# Mutating a minibinder against a putative orphan protein from Gammaproteobacteria

Target sequence, possibly one domain of the protein: MKKSLLSAAMLAVLMTGCASQNTAPVQPTTNNDSSAQLPAWVMSPASANGYAASNCVTATGNFSVDRNHAVSLSRNTLAQNMQTKASVLEKTYQKMDSAAGNTSTGTSFEQAAKQVASVSLQKSQVEQIAVVKIAGVDQVCALVTMPKVETEKVFNVLANAAGPIDPTDKEALYKEFMSQKTAKELEKQAEALSAEMPAAPAKPAVPAQA

Starting binder, 71 residues: GSLFDFLKKLGGDDFKDFFDEQQKYLARFADEFFGDNDRDYYRNQQKYQRAFQFLQLLFQLYQFLQERRAQ

Backbone model:
Amino acid sequence: MKKSLLSAAMLAVLMTGCASQNTAPVQPTTNNDSSAQLPAWVMSPASANGYAASNCVTATGNFSVDRNHAVSLSRNTLAQNMQTKASVLEKTYQKMDSAAGNTSTGTSFEQAAKQVASVSLQKSQVEQIAVVKIAGVDQVCALVTMPKVETEKVFNVLANAAGPIDPTDKEALYKEFMSQKTAKELEKQAEALSAEMPAAPAKPAVPAQA
Amino acid sequence: GSLFDFLKKLGGDDFKDFFDEQQKYLARFADEFFGDNDRDYYRNQQKYQRAFQFLQLLFQLYQFLQERRAQ
């Protein structure tokens, strides 16, 4: 088994090695401003206002269209991530109390969880817009946030549907649900993306190497 | 073993190179699928979004692992 090649190949054969200089956190370089530094939230969404998600689209030359597109995709990403949070929470509740007091948890919780994406889309707010370059391609990126109070409401709806539990356990689940990233969520997202990654383009494109 | 185990083994320079190659793949994906008159724009946009989400996930996983190593 060609384990190292196949591992990379399973993720769309991204084997072209290109040496890159390690860049400082802030890059006020004068001669290479065409490769403008990425705002930190582009690759690692975060916000003091609440749970954050971001996405980018290729620039088409129409900023209003590109902006609205990036916002829409960022809201979709946020909704997907909130569904992951709900799924993780459901599994944790099932493990904690599958034997007692929660016979209706599966049905009531599942119904509440189906509304999570819709609520997340509706309550998300645009926080930032940026025009950046990623590997020489102009992108329009958006950061959206779900205010903490709205994420808390989602948690409370799900927790009420799951039924009462020890308050200490509920507080731990709440803190985990409110977190921007946890190991459980990242692993679940990695598994989902590995199973659903699009195939590489069949037709040769412009080489990725500079 | 998986993506998580693979990323654990990478040093900072190796991750930077790997991440840069994923960015180039994303750019090639964009060039291939969002040319003029692409009538499948919506479907291709969803494929692009998943590739971009993967790139974000790689970065966040590596940051998560780096924070653990610093402790």

The binder's third helix lies across a site with two sides. One includes target V42, M43, S44 and the strand from S54 to T58; the other runs along a target helix and its flanking loops, from K181 to M197.

Every structure and binding effect here is predicted by computation, not measured. Each trial mutates the working design, the best binder so far. The modelled binder usually shifts as well, so distant contacts can change.

## Trial 1: F4→R and A30→N

Would you be able to tell me whether F4→R with A30→N damages the interface? No, predicted binding holds, and the working design stays. Binder R4 turns a contact with target E187 into a salt bridge, and the longer N30 hydrogen-bonds to target T58. Binder Y48 loses T58, perhaps offsetting these gains.

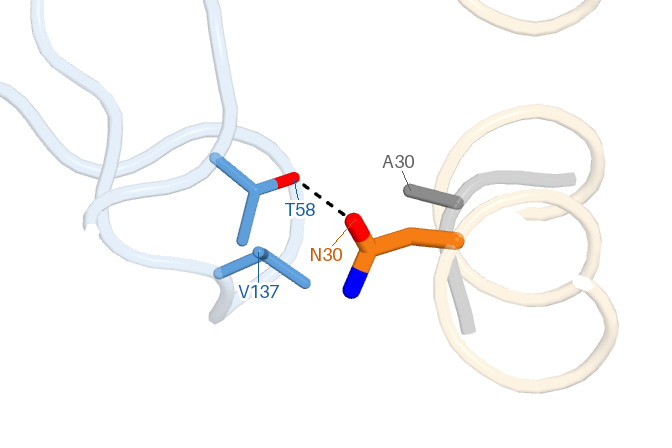
A30→N, with the old side chain gray, the new one orange, and target T58 and V137 blue. In every panel, a dashed line is a polar contact in that particular model; a bond that most other predictions lack is treated as absent in the text.

## Trial 2: A30→S and Q63→E

Do A30→S and Q63→E make a weaker binder? Not weaker, just equivalent in the prediction, so neither is kept. Binder S30 hydrogen-bonds to target T58, which binder Y48 again leaves. Binder E63 still bonds to target S44 and pairs its charge with target K181, but glutamine already hydrogen-bonded to both.

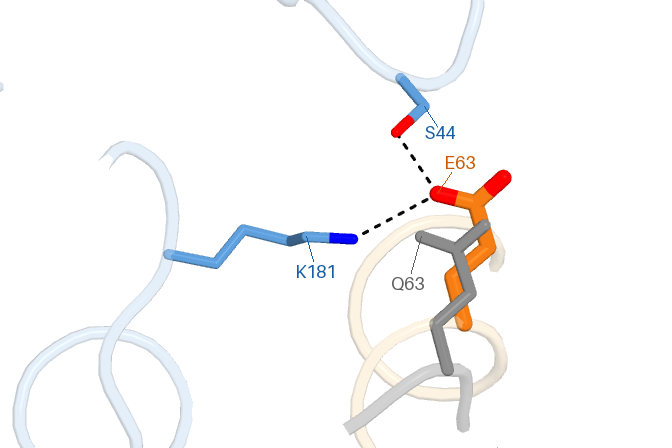
Q63→E with target S44 and K181.

## Trial 3: G11→S, A30→S and F64→I

Should G11→S, A30→S and F64→I be avoided? No, they boost predicted binding and all enter the working design. Binder F64 rested against target A183 and L186; the compact I64 meets target K181, T182 and A183, and may fit that corner better. Binder S30 only grazes target V137 and position 11 stays clear, though no mutation can be credited alone.

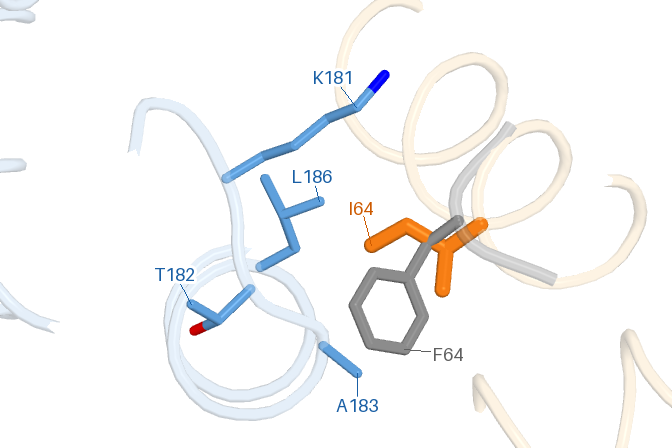
F64→I with target K181, T182, A183 and L186.

## Trial 4: F54→M and L57→I

Can you tell whether F54→M with L57→I harms the interface? No, the pair likely benefits predicted binding and is carried forward. In the binder's third helix, F54 touched target L193, while M54 also reaches target A190. Binder I57 retains leucine's contacts with target L186, Q189 and A190. Flexible methionine may follow this largely nonpolar face better than a rigid ring.

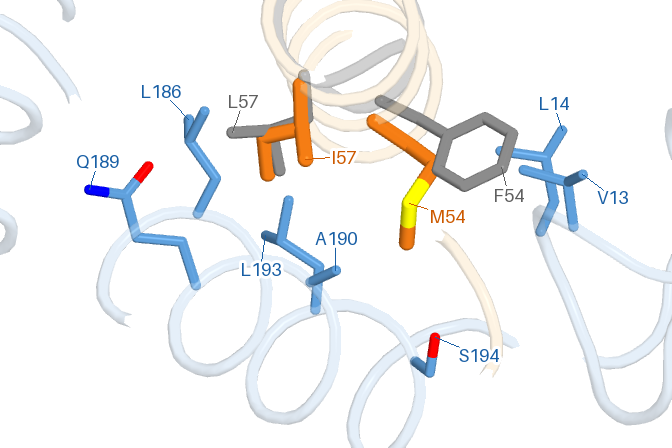
F54→M and L57→I with target L186, Q189, A190 and L193, the old binder overlaid on the new pose.

## Trial 5: K8→T and I64→Q

I was wondering whether K8→T and I64→Q weaken the binder. Yes, it is predicted to be weaker, and both are dropped. Binder position 8 stays off the target. Binder Q64 still touches target T182 and A183 and adds hydrogen bonds to the K181 and A183 backbone, while binder Q60 loses K181. The new bonds may not repay the cost of taking a polar amide out of water.

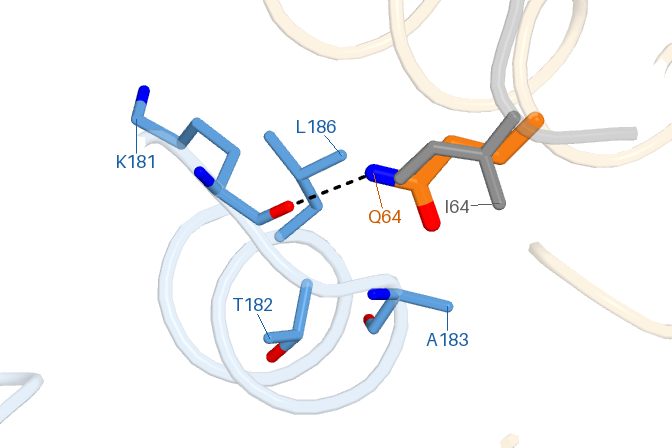
I64→Q with target K181, T182, A183 and L186.

## Trial 6: F6→W and D14→P

Should F6→W and D14→P be avoided? Yes, predicted binding drops, so the working design stands. Neither binder position holds a lasting target contact before or after, and the contacts do not explain the loss. Proline lacks a backbone NH and might disturb the binder's second helix.

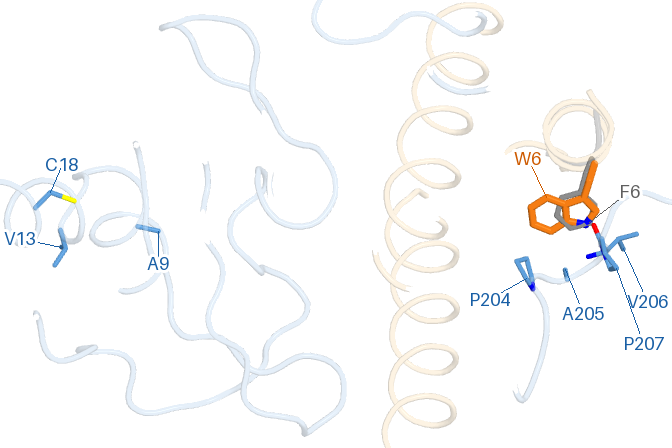
F6→W with target V13, C18 and P204 to P207.

## Trial 7: F4→Y and R50→K

Would F4→Y with R50→K damage the interface? No, predicted binding improves, and both join the working design. Binder Y4 keeps a backbone hydrogen bond to target E187 and adds contact with target A183. Binder K50 preserves arginine's salt bridge to target E196 and its contact with M197, and now also lies against target L193. Either addition could account for the gain.

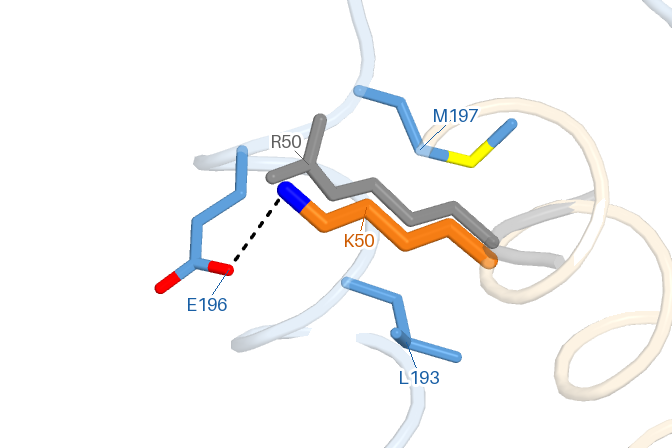
R50→K with target L193, E196 and M197.

## Trial 8: G1→K and A51→D

Might G1→K and A51→D make this a weaker binder? Not weaker, just equivalent as modelled, and neither is retained. Binder G1 only brushed target E187, as binder A51 did target M197. Their charged replacements find no lasting partner, but there was little to lose.

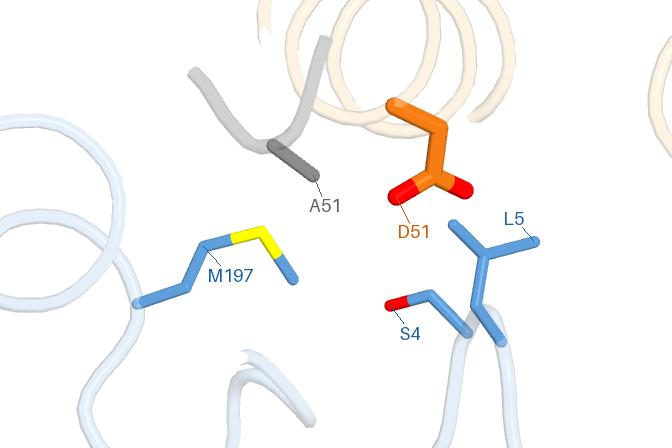
A51→D with target S4, L5 and M197.

## Trial 9: Y25→W and K47→Y

Should Y25→W and K47→Y be avoided? Not necessarily; they are predicted to be neutral, and the working design stays. Binder position 25 trades faint contact with target A200 and P201 for target L14 and C18. Binder K47 touched target P198, and Y47 adds M197, A200 and P201. These partners lie toward the target's ends, which may be too mobile to reward larger rings.

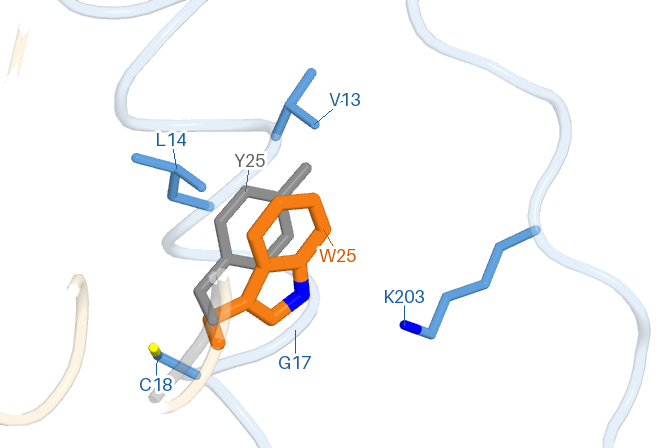
Y25→W with target L14 and C18, the old binder overlaid on the new pose.

## Trial 10: Y41→F, F52→T and Q56→K

Could you tell me whether Y41→F, F52→T and Q56→K damage the interface? Yes, predicted binding suffers greatly, and all are discarded. Binder F52 covered target V42, M43, N55 and C56; the small T52 merely grazes target I134. Binder K56 retains target M43 and the bond to the S54 backbone, but loses glutamine's bonds to the V42 backbone and S54 side chain. Binder position 41 leaves target T60. The losses at 52 and 56, central to the third helix, are the likeliest causes.

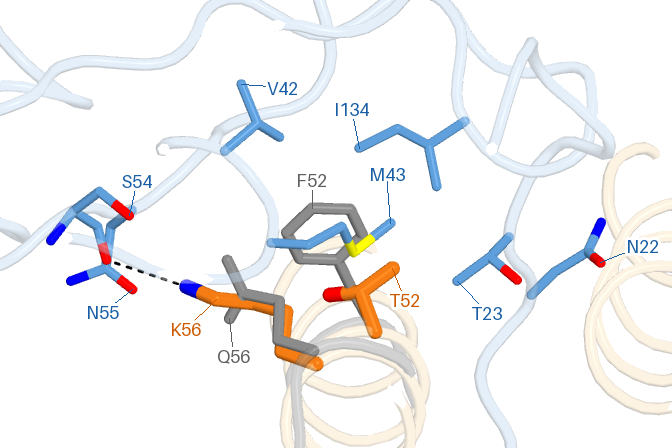
Q56→K and F52→T with target V42, M43, S54, N55 and I134, the old binder overlaid on the new pose.

## Trial 11: F33→P and Y41→K

I wonder whether F33→P and Y41→K weaken the binder. No, predicted binding is about the same, and neither is adopted. Binder position 33 gives up target P201, and position 41 gives up target T60. Both rings therefore seem dispensable.

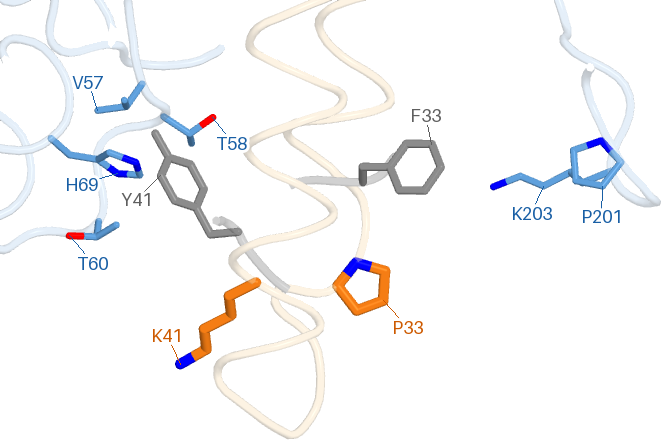
Y41→K and F33→P with target T60, H69 and P201.

## Trial 12: R28→E and F29→I

Should R28→E and F29→I be avoided? Not necessarily; the predicted effect is neutral, leaving the working design unchanged. The charge reversal at binder position 28 lies away from the target. Binder I29 loses phenylalanine's contact with target P201, while binder S30 gains a hydrogen bond to target Q139. Again, P201 appears to matter little.

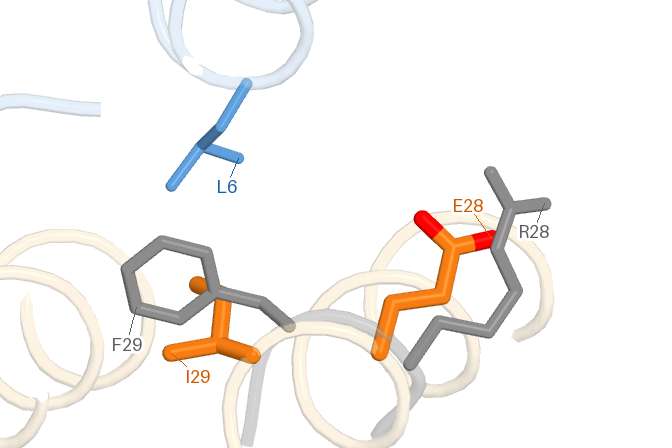
F29→I and R28→E with target L6, the old binder overlaid on the new pose.

## Trial 13: F33→L and I57→Y

Would you say F33→L with I57→Y harms the interface? Yes, predicted binding suffers, and the pair is rejected. Binder Y57 hydrogen-bonds to target N81 and keeps Q189 and A190, but exchanges target L186 for L193, which binder Q53 loses. Binder L33 leaves target P201, a loss tolerated earlier, so tyrosine's bulk on the target helix is the likelier problem.

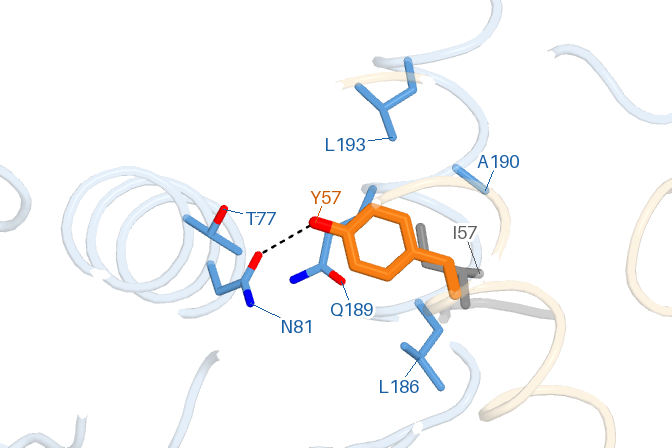
I57→Y with target N81, L186, Q189, A190 and L193.

## Trial 14: D31→R and F34→L

Do D31→R and F34→L make a weaker binder? Not weaker; stronger, in fact, by prediction, and both enter the working design. Binder D31 had no lasting partner, whereas R31 lies against target V137, plausibly through its long carbon chain. In the following loop, binder L34 only skims target T58, which phenylalanine rested on. The arginine contact may help, but it is not tested alone.

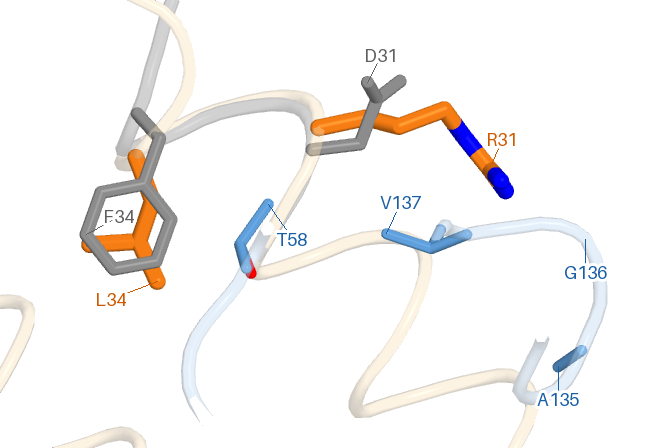
D31→R and F34→L with target T58 and V137, the old binder overlaid on the new pose.

## Trial 15: K50→E and Q56→M

Should K50→E and Q56→M be avoided? Yes, predicted binding falls sharply, and both are dropped. No reliable complex emerges, so only the old contacts offer clues. Binder K50 lay against target L193 and E196, where glutamate would face a like charge. Methionine cannot reproduce binder Q56's hydrogen bonds to target V42 and S54. Either could be responsible.

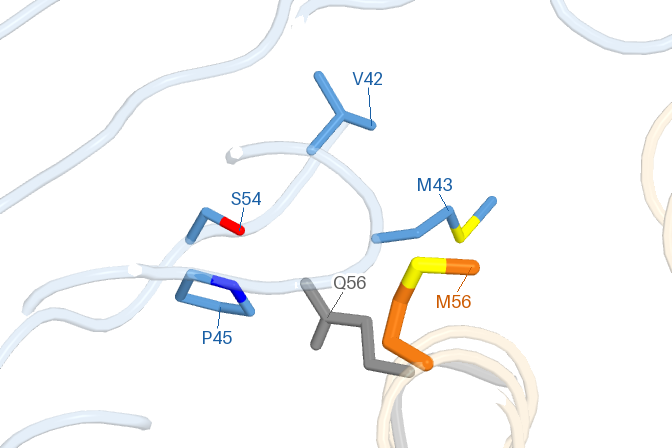
Q56→M with target V42, M43 and S54, the variant overlaid on the earlier design's pose.

## Trial 16: F18→Y, Q23→M and F33→I

Can you tell whether F18→Y, Q23→M and F33→I damage the interface? No, predicted binding holds, though none is kept. Binder M23 retains glutamine's contact with target I134 and adds target M43. Binder Y18 comes just within reach of target A205, and position 33 stays clear. Extra nonpolar contact from the second helix brings no evident reward here.

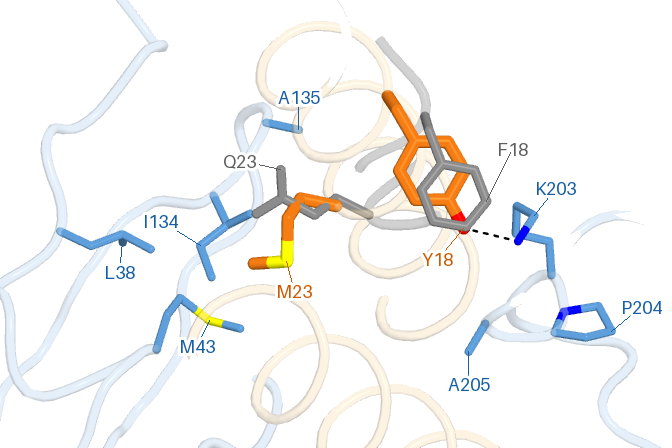
F18→Y and Q23→M with target M43, I134 and A205.

## Trial 17: L34→Q, R39→Y and I64→E

I was wondering whether L34→Q, R39→Y and I64→E weaken the binder. Yes, it is predicted to be much weaker, and the working design stands. Binder Q34 swaps a faint touch on target T58 for a hydrogen bond to the A59 backbone, and position 39 remains unpartnered. Binder E64 keeps target K181 but loses T182 and A183. Together with trial 5, this suggests that position 64 prefers a nonpolar side chain.

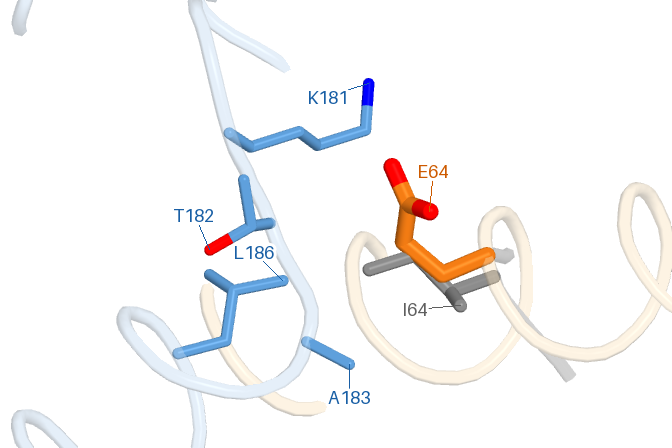
I64→E with target K181, T182, A183 and L186.

## Trial 18: K24→E, Y25→A and Y41→F

Should K24→E, Y25→A and Y41→F be avoided? Not necessarily; they are neutral as modelled and are not carried forward. Binder position 24 grazes target A135 with either charge, and position 25 has no lasting partner. Binder F41 sits closer against target T60 than tyrosine did. Its tolerance here supports blaming positions 52 and 56 in trial 10.

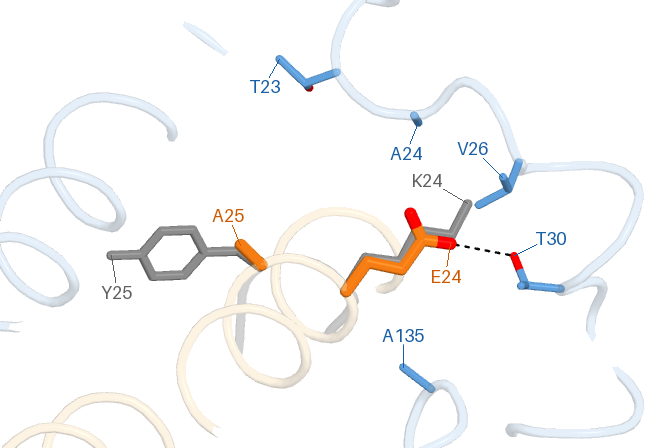
Y25→A and K24→E with target A135, the old binder overlaid on the new pose.

## The final design

The best design overall comes from trial 14: GSLYDFLKKLSGDDFKDFFDEQQKYLARFSREFLGDNDRDYYRNQQKYQKAFQMLQILFQLYQILQERRAQ

It carries F4→Y, G11→S, A30→S, D31→R, F34→L, R50→K, F54→M, L57→I and F64→I. It is predicted to bind far better than the starting binder, with a confidently modelled interface.

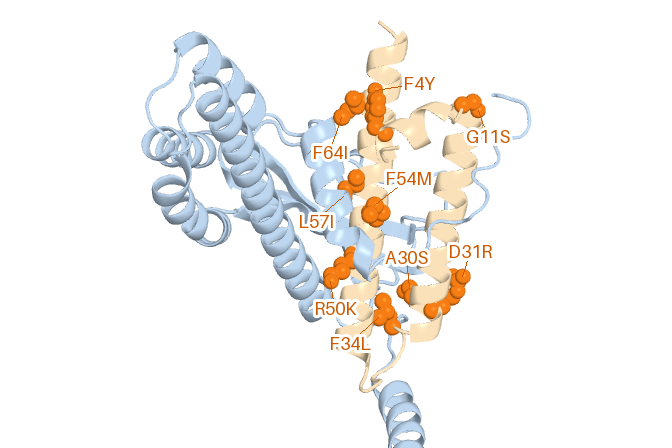
The whole final complex, with the target pale blue, the binder pale orange, and side chains that differ from the start as orange spheres.

## What this target wants from a binder

The predictions favor an interface carried by the binder's third helix. On one side, they favor aromatic binder F52 over target M43, N55 and C56, and the amide of binder Q56 bonding to target V42 and S54. Binder Y48, Q53 and Q63 add hydrogen bonds to target Q139, T77 and S44, respectively.

On the other side, they favor medium-sized nonpolar side chains, binder M54, I57, L61 and I64, along target K181 to L193, with positive binder K50 near target E196. Binder Y4 by target E187 and binder R31 against target V137 may support the edges.

The predictions argue against shrinking binder position 52, replacing Q56, or placing an acid at 50, a bulky ring at 57 or a polar residue at 64, although each was tried only alongside other mutations. Extra hydrogen bonds or contacts near the target's ends do not reliably improve predicted binding.